Interviewer: The target is a putative SPP1-family phage head-tail adaptor from Paracoccus, or possibly one domain of it: METPTAADLNRIAAFYEPVEDRDDDGMIVQDWILRFTLAAHVLYLRGSEAVMQARLQSKNPAIITIRHSVQARAITSEWRVKVDGRTFEIQEDPRPDQGRRTLAMLAQA

The starting antibody Fv, numbered sequentially along each chain, is: VH: QVQLQQSGPGLVKPSQTLSLTCTVAGGSISRIVASWSWIRQPAGKGLEWIGRIRGDGSTNYNPSLKSRVTISVDTSKNQFSLRLSSVTAEDTAVYYCARLRNENPGTFFRVLVWGKGTTVTVSS VL: AIRMTQSPSSLSASVGDRVTITCQASQDEDGPPNWYQQKPGKAPKLLIYVTQDLETGVPSRFSGSGFGTDFTFTISSLQPEDIATYYCQQSSNGVLTFGQGTKLEIK

Predicted complex (target, then binder):
């Protein structure tokens, strides 16, 4: 399967970085801060037993691909991304393609 | 749910200082992802952002108003306030207090909650 | 110099019509836009944030899209209760800027 081209990045993905906040009682709570929006390609994964098992847990695994940039390199597996009306948990740090033109990340919603 | 309760006089004489207060209910003024803001709207016209303050006291103001604006916070009362000095008839407007969602520090904001507004008339 | 140019300034449409309002940011590096509805005599309310995401409780007939500097707000099938003025808004370096507004009337 070829890596997505620029024309294939036809979705708008919003990337959120986790931040610690404190509630009124001083207890640490987790929130997310929007860092940026990027054009993205979304490939929903199907057909493997591991992927099917993830779907039984009400998860929608996908490969999200974006253009490689200084901004995009800040994304880690601790971040979340919202695209297609779904909030995906990023499962692993994004990985560049062979030509370092794009970054791809496994995510589940 | 956060609710905003506005107070302050509706009539101010020219050259005086407009002073408004907003009390935050149902949430803490000190939330990291929140900023607290004043926005105004002259009758029949559009919205103009005045400025904002975080719970730690840090401020940012509309450059067009900066020389006349002070926004302050009182965390013990869960309140923030607007002072606009040297008012003229052009400052007649509905004034809203607002809670902002502070996205990416110092960069992206949206207005999450609006107060009901206070009509302020600047007249002799 | 942040400016948001909102178009049209007013429009009139029939119930059931598709309505489109556009907003152009002055710079590509400005933050993603938000869209607000203000009914007569009321404070504005957030409808859409981060270009395309619906605020809780907002009907699905409202949508947003766009990338770069050109953004679109759409009502897929206009309802009588949608009479309002609509504003786009973005921020850059912490300065909030609103479009001048679009007054929507029902024929």
């Amino acid at each position: 399967m070829e890596t997505p081209t620029a024309a294939d990045l036809n979705r708008i993905a919003a990337f959120y970085e986790p931040v610690e906040d404190r509630d009124d009682d001083g207890m640490i709570v987790q929130d997310w801060i929007l860092r940026f929006t990027l054009a993205a390609h979304v490939l929903y994964l199907r057909g493997s037993e591991a992927v099917m098992q993830a779907r039984l847990q009400s998860k929608n695994p996908a490969i999200i691909t974006i253009r490689h940039s200084v901004q995009a390199r800040a994304i880690t597996s601790e971040w979340r991304v919202k695209v297609d009306g779904r909030t995906f948990e990023i499962q692993e740090d994004p990985r560049p393609d062979q030509g370092r033109r794009t970054l791809a990340m496994l995510a589940q919603a | 749910q956060v609710q905003l309760q506005q107070s302050g006089p509706g009539l101010v004489k020219p050259s005086q200082t407009l002073s408004l207060t907003c009390t935050v209910a149902g949430g803490s003024i000190s939330r990291i992802v929140a900023s607290w803001s004043w926005i105004r709207q002259p009758a029949g016209k559009g919205l103009e952002w005045i400025g904002r303050i975080r719970g730690d006291g840090s401020t940012n103001y509309n450059p067009s108003l900066k020389s006349r604006v002070t926004i302050s916070v009182d965390t013990s009362k869960n309140q923030f306030s607007l002072r606009l000095s040297s008012v003229t008839a052009e400052d007649t407007a509905v004034y809203y207090c607002a809670r902002l969602r502070n996205e990416n520090p110092g960069t992206f904001f949206r207005v999450l909650v609006w107060g009901k507004g206070t009509t302020v008339t600047v007249s002799s | 110099a942040i400016r948001m140019t909102q178009s049209p300034s007013s429009l009139s449409a029939s119930v059931g019509d598709r309505v489109t309002i556009t907003c152009q940011a002055s710079q590509d590096e400005d933050g993603p836009p938000n869209w607000y509805q203000q009914k007569p005599g009321k404070a504005p309310k957030l409808l859409i944030y981060v270009t395309q995401d619906l605020e809780t409780g907002v009907p699905s007939r409202f949508s947003g899209s766009g990338f770069g500097t050109d953004f679109t707000f759409t009502i897929s099938s206009l309802q009588p209760e949608d009479i309002a003025t609509y504003y786009c808004q973005q921020s850059s370096n912490g300065v909030l800027t609103f479009g001048q507004g679009t007054k929507l009337e029902i024929k």

Designer: All the structures and binding effects we discuss are computed predictions, not measurements.

Interviewer: Does heavy Val33Thr improve predicted binding?

Designer: No, it stays about the same, so the starting design remains the reference. In CDR-H1, valine rests against target Asp31 and Ile33. Threonine is similar in shape, keeps those contacts and adds hydrogen bonds to target Asp21 and Asp31. Those bonds may only repay the cost of taking polar groups out of water.

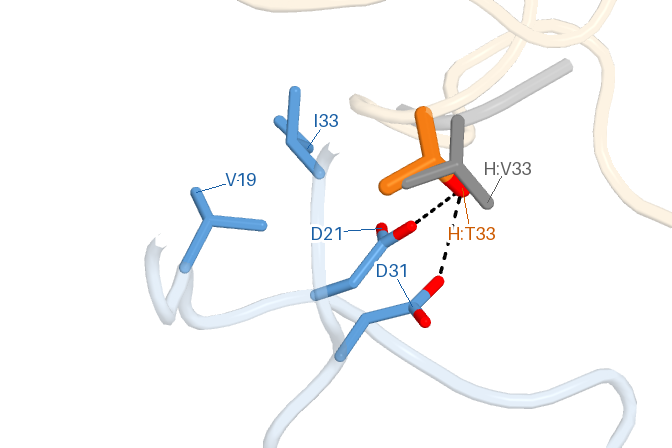
Heavy Val33Thr near target Asp21, Asp31 and Ile33, with the old side chain gray, the new one orange and target residues blue. In every panel, a dashed line is a polar contact in that particular model; a bond that most other predictions lack is treated as absent in the text.

Interviewer: Does predicted binding survive heavy Asn102Asp/light Thr51Gln intact?

Designer: No, it weakens, and we keep the reference. Heavy Asn102 in CDR-H3 grazes target Ile33, and light Thr51 in CDR-L2 grazes target Ile12. The candidate has no reliable pose. A charge or a longer polar group could sit badly beside these hydrophobic residues, but the two effects can't be separated.

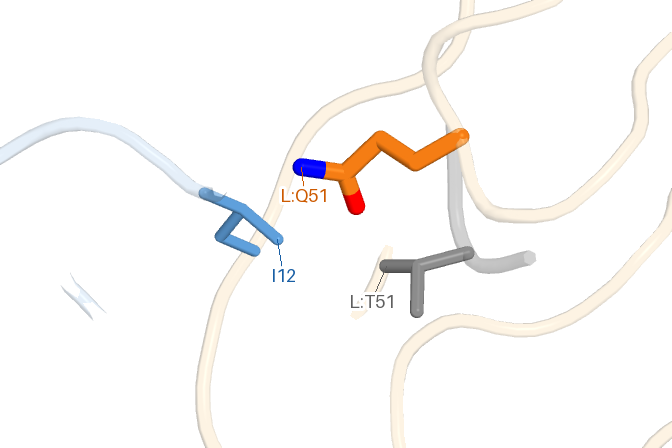
Light Thr51Gln beside target Ile12.

Interviewer: Up, down or flat: how does light Glu55Gln affect computed binding?

Designer: Down, so it is dropped. The replacement removes a negative charge from CDR-L2, and the complex can no longer be modelled with confidence. Light Glu55 has no lasting contact with the target, so the contacts don't explain this.

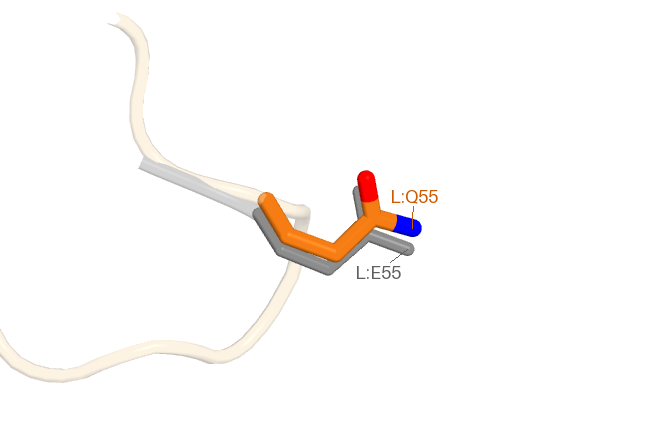
Light Glu55Gln, with no target residue close enough to draw.

Interviewer: Would heavy Val33Thr/Glu103Asp be expected to bind better or worse than the reference?

Designer: Better, and it becomes the new reference. Heavy Thr33 again hydrogen-bonds to target Asp21 and Asp31. In CDR-H3, Glu103 reaches the backbone of target Leu34 with its side chain, whereas the shorter Asp103 bonds to it backbone to backbone, still lying against the leucine. Heavy Asn104 gains a side-chain bond to that backbone, while heavy Arg31 loses its salt bridge to target Asp31. Since Thr33 alone is neutral, I infer that Asp103 helps, by itself or with Thr33, perhaps by seating the loop better along the target strand.

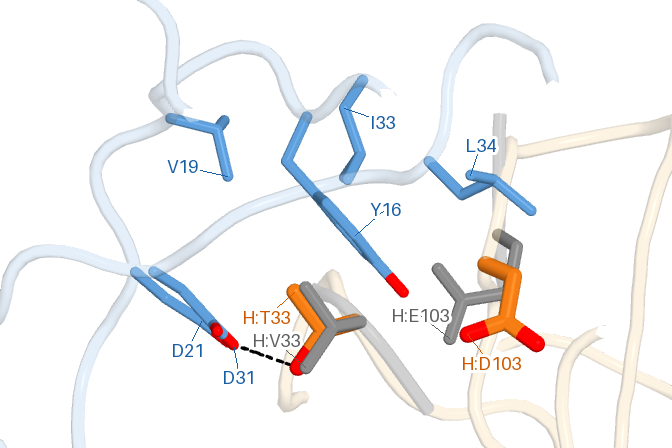
Heavy Val33Thr/Glu103Asp with target Asp21, Asp31, Ile33 and Leu34.

Interviewer: Does heavy Asn104Ser make for a better binder in the predictions?

Designer: No, a worse one, so asparagine stays. Both side chains hydrogen-bond to the backbone of target Leu34, which leaves the loss unexplained by contacts. The larger amide may offer better geometry or support the loop.

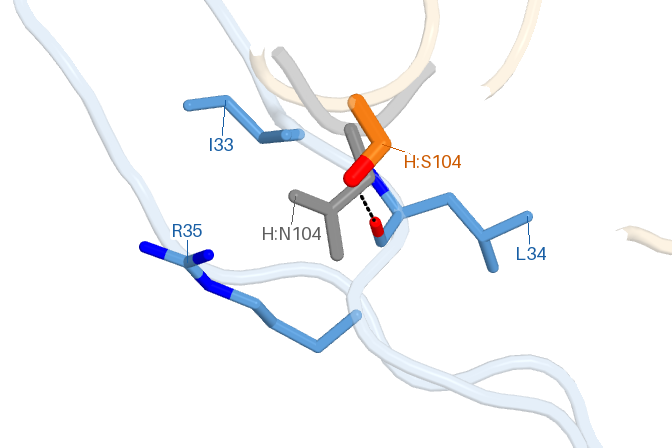
Heavy Asn104Ser near target Ile33, Leu34 and Arg35.

Interviewer: And does modelled binding hold up with heavy Asn104Gly?

Designer: No, it weakens, and the reference stands. A backbone-to-backbone bond with target Leu34 takes the place of the side-chain bond. Heavy Arg31 regains its salt bridge to target Asp31, but heavy Pro105 comes away from target Ile33. Taken with the serine result, this suggests that position 104 needs more than just a bond to Leu34.

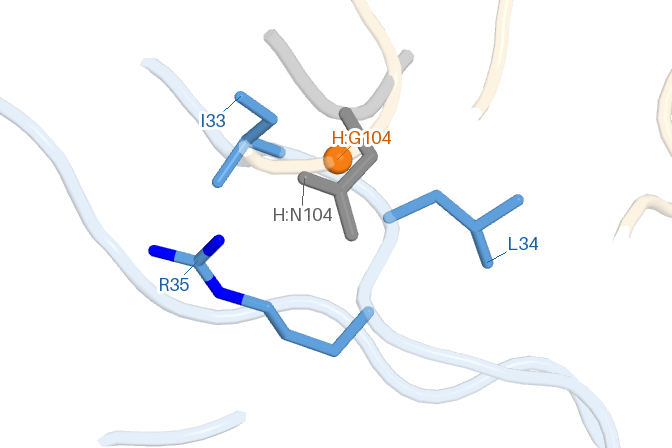
Heavy Asn104Gly near target Ile33, Leu34 and Arg35.

Interviewer: Is the prediction up, down or flat for heavy Arg101Ile?

Designer: Sharply down, so we keep arginine. From CDR-H3 it forms a salt bridge with target Asp31 and a hydrogen bond to the backbone of target Trp32. Isoleucine's short hydrocarbon side chain can do neither, and no trustworthy pose emerges. The arginine probably anchors the loop.

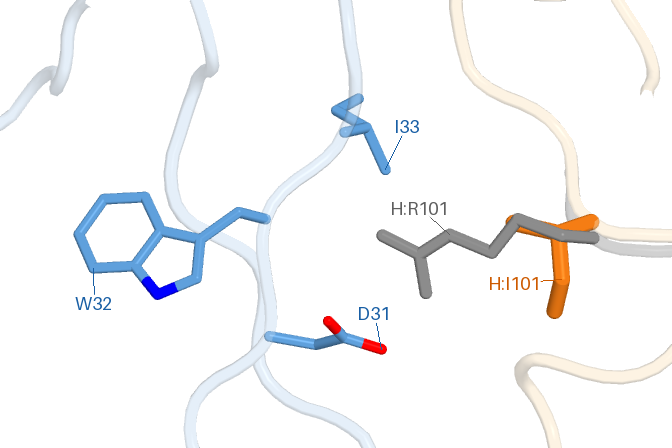
Heavy Arg101Ile laid onto the earlier design's pose, near target Asp31, Trp32 and Ile33.

Interviewer: Would heavy Ala34His bind better or worse in the model?

Designer: Better, and this candidate is now the reference. Neither residue at this CDR-H1 position touches the target consistently, and neighboring heavy Thr33 even loses its hydrogen bond to target Asp31. The contacts don't account for the gain, though the bulkier histidine might help shape the loops.

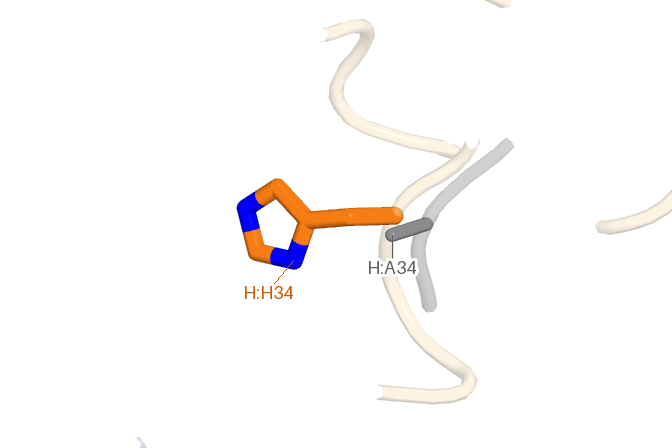
Heavy Ala34His, with no target residue within drawing range.

Interviewer: Does light Asp53Asn raise predicted binding?

Designer: No, it falls a long way, and aspartate stays. In the reference, this CDR-L2 residue lies against target Lys82 and forms a salt bridge with it. Asparagine has nearly the same shape but no charge, and the candidate's placement becomes uncertain. That suggests the charge matters here.

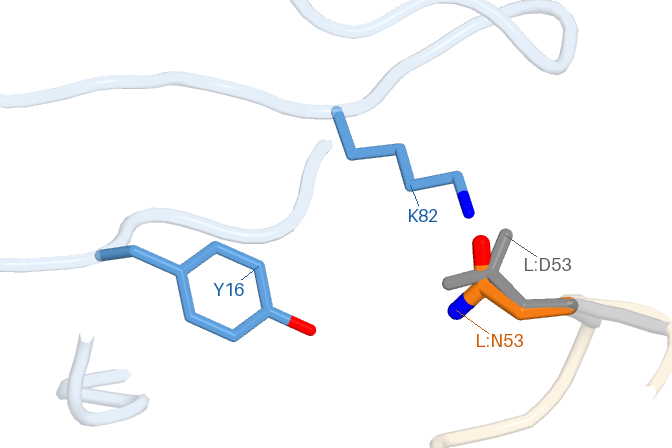
Light Asp53Asn laid onto the earlier design's pose, near target Tyr16 and Lys82.

Interviewer: Does computed binding survive heavy Ser28Lys?

Designer: Yes, intact, but with no real gain, so we keep the reference. In CDR-H1, serine only brushes target Asp24. Lysine rests against it and hydrogen-bonds to its backbone, and heavy Ile32 gains contact with target Asp21. The lysine forms no salt bridge, and contacts with a possibly mobile target loop may be worth little.

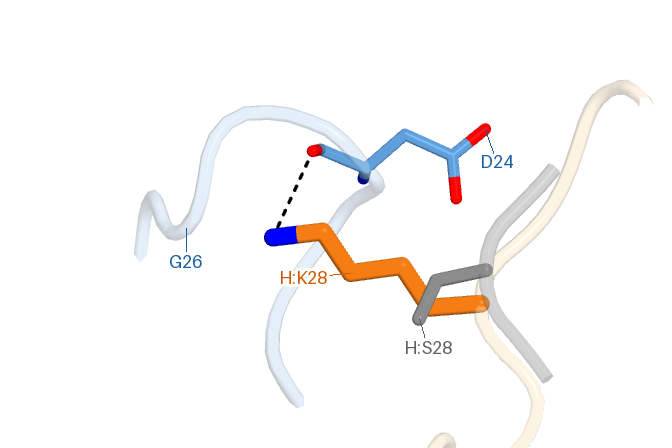
Heavy Ser28Lys near target Asp24 and Gly26.

Interviewer: Up, down or flat for the expected binding of heavy Gly106Ser/light Gln52Glu?

Designer: Far down, so neither is carried forward. Heavy Gly106 in CDR-H3 has no stable target contact, while light Gln52 in CDR-L2 sits against target Ile12 and hydrogen-bonds to its backbone. The candidate gives no dependable pose. Glutamate lacks glutamine's hydrogen-bond donor and could be repelled by nearby target Asp84, but this pair doesn't isolate it.

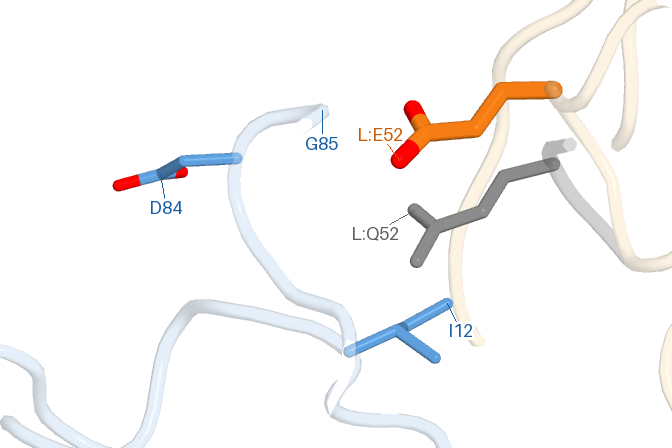
Light Gln52Glu near target Ile12, Asp84 and Gly85.

Interviewer: Would heavy Ser28Phe/Asp103Ile be predicted to do better or worse than the reference?

Designer: Much worse, and it is set aside. Position 28 trades a glancing contact with target Asp24 for packing against target Arg22. Ile103 leans on target Leu34 but loses aspartate's backbone bond to it. Heavy Asn104 and light Pro32 also lose hold of Leu34, and the salt bridge from light Asp53 to target Lys82 breaks. Heavy Arg31 gains a salt bridge to target Asp31, and heavy Ile32 and Thr33 gain backbone bonds to target Asp21, apparently without compensating. Either replacement could be responsible.

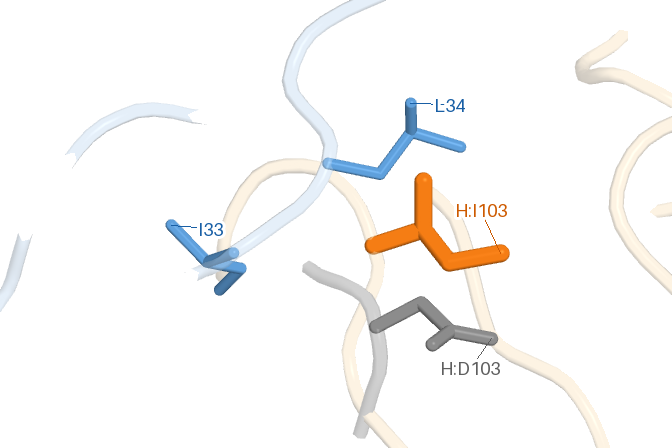
Heavy Asp103Ile beside target Ile33 and Leu34.

Interviewer: Does heavy Gly27His/light Pro32Asn/light Thr51Ile/light Asp53Gly improve modelled binding?

Designer: No, it is far worse, so the reference holds. Heavy Gly27 and light Thr51 only skim target Asp24 and Ile12, respectively. Light Pro32 in CDR-L1 nestles against target Leu34 and Thr37, and light Asp53 pairs with target Lys82. The candidate's binding position is unresolved. Losing the charge at 53 fits the asparagine result, though the other replacements may contribute.

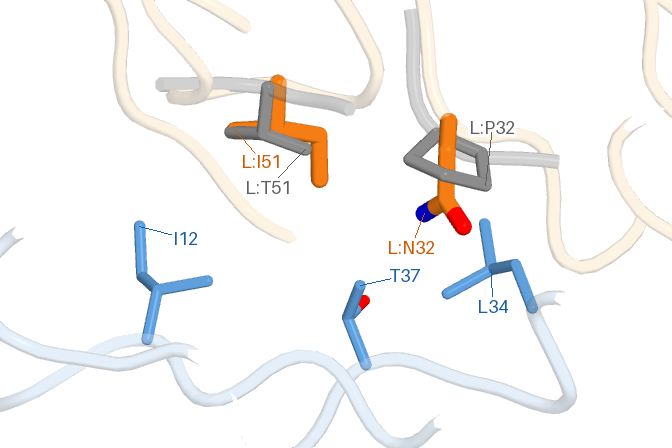
Light Pro32Asn/Thr51Ile laid onto the earlier design's pose, near target Ile12, Leu34 and Thr37.

Interviewer: Does predicted binding survive heavy Pro105Gly/heavy Gly106Ser/heavy Arg110Tyr/light Glu29Asn intact?

Designer: Yes, and it improves, so all four enter the reference. In CDR-H3, Gly105 gives up proline's contact with target Ile33 and just grazes target Arg35. Ser106 hydrogen-bonds to the backbone of target Leu34, where glycine had no regular contact, while heavy Asp103 and Asn104 lose their bonds to it. Heavy Arg101 loses its bond to target Trp32. Meanwhile, heavy Arg31 regains its salt bridge to target Asp31, and heavy Ile32 settles against target Asp21 with a backbone bond. Heavy 110 and light 29 have no persistent target contact before or after.

Exchanging proline for flexible glycine may let the loop rearrange, but no single replacement can be credited. Ser106 is tolerated in this setting, which adds to the suspicion of light Gln52Glu earlier.

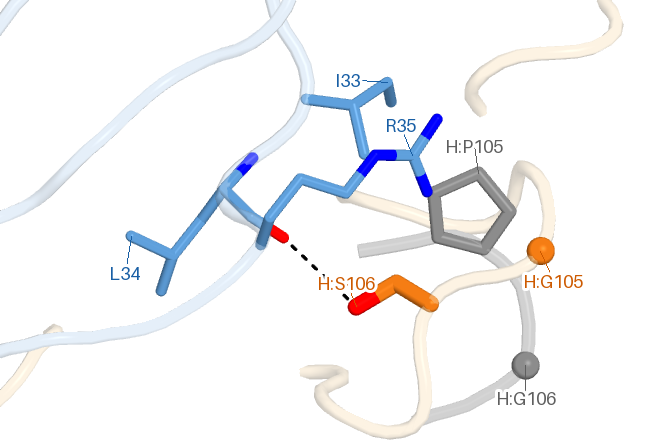
Heavy Pro105Gly/Gly106Ser near target Ile33, Leu34 and Arg35, with the old binder laid onto the new pose.

Interviewer: Up, down or flat in the predictions: heavy Gly27Leu/Thr33Ser/Asn102Thr/Asn104Asp?

Designer: Steeply down, so the reference is unchanged. Leu27 loses glycine's faint contact with target Asp24. Ser33 only brushes target Asp21 and Asp31, where threonine packs and hydrogen-bonds. Thr102 gives up asparagine's contacts with target Ile33 and Leu34. Asp104 forms a salt bridge with target Arg35, but loses asparagine's backbone bond to it and the packing against target Val19 and Ile33. Although heavy Asp103 picks up Ile33, heavy Arg31 and Arg99 lose their salt bridges to target Asp24, and Arg31 its bond to target Arg22. The new contacts seem unable to offset such widespread losses, whichever replacements cause them.

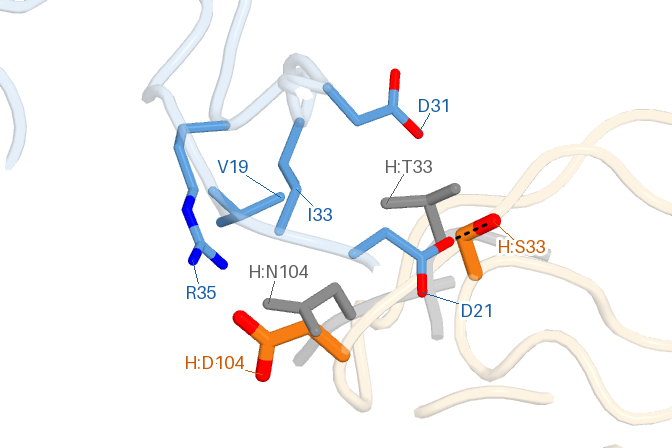
Heavy Thr33Ser/Asn104Asp with target Val19, Asp21, Asp31, Ile33 and Arg35.

Interviewer: Which design is best overall?

Designer: The one carrying heavy Val33Thr/Ala34His/Glu103Asp/Pro105Gly/Gly106Ser/Arg110Tyr and light Glu29Asn. It is predicted to bind far better than the start, with moderate confidence in its interface.

Its sequence is: VH: QVQLQQSGPGLVKPSQTLSLTCTVAGGSISRITHSWSWIRQPAGKGLEWIGRIRGDGSTNYNPSLKSRVTISVDTSKNQFSLRLSSVTAEDTAVYYCARLRNDNGSTFFYVLVWGKGTTVTVSS VL: AIRMTQSPSSLSASVGDRVTITCQASQDNDGPPNWYQQKPGKAPKLLIYVTQDLETGVPSRFSGSGFGTDFTFTISSLQPEDIATYYCQQSSNGVLTFGQGTKLEIK

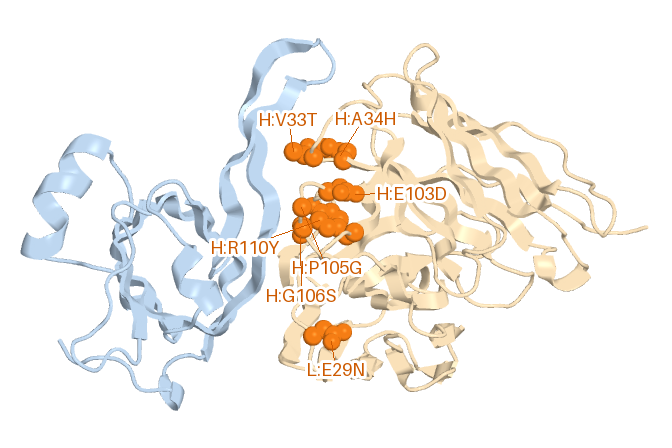
The whole final complex, with the target pale blue, the binder pale orange and side chains that differ from the start as orange spheres.

Interviewer: What does this target want from a binder?

Designer: The predictions favor positive and hydrogen-bonding groups facing target Asp21, Asp24 and Asp31. Heavy Arg31, Arg99 and Arg101 supply the charge, and Thr33 a compact hydroxyl-bearing side chain. Along target Ile33 to Arg35, they favor small polar residues that can bond to the backbone, namely heavy Asn102, Asn104 and Ser106, with heavy Phe108, light Pro32 and light Val50 giving hydrophobic cover to Leu34. They also favor light Gln52's neutral amide at the backbone of target Ile12, light Phe67 against target Ile12 and Ala39, and an acid at light 53 near target Lys82, although that salt bridge is absent from the final model.

They argue against removing the charge at heavy 101, light 53 or light 55, and against shrinking heavy Asn104. Less certainly, since these come only in combinations, they disfavor an acid at light 52 and isoleucine at heavy 103. Extra contacts alone don't ensure better predicted binding, and positions that don't touch the target, such as heavy 34, can still matter.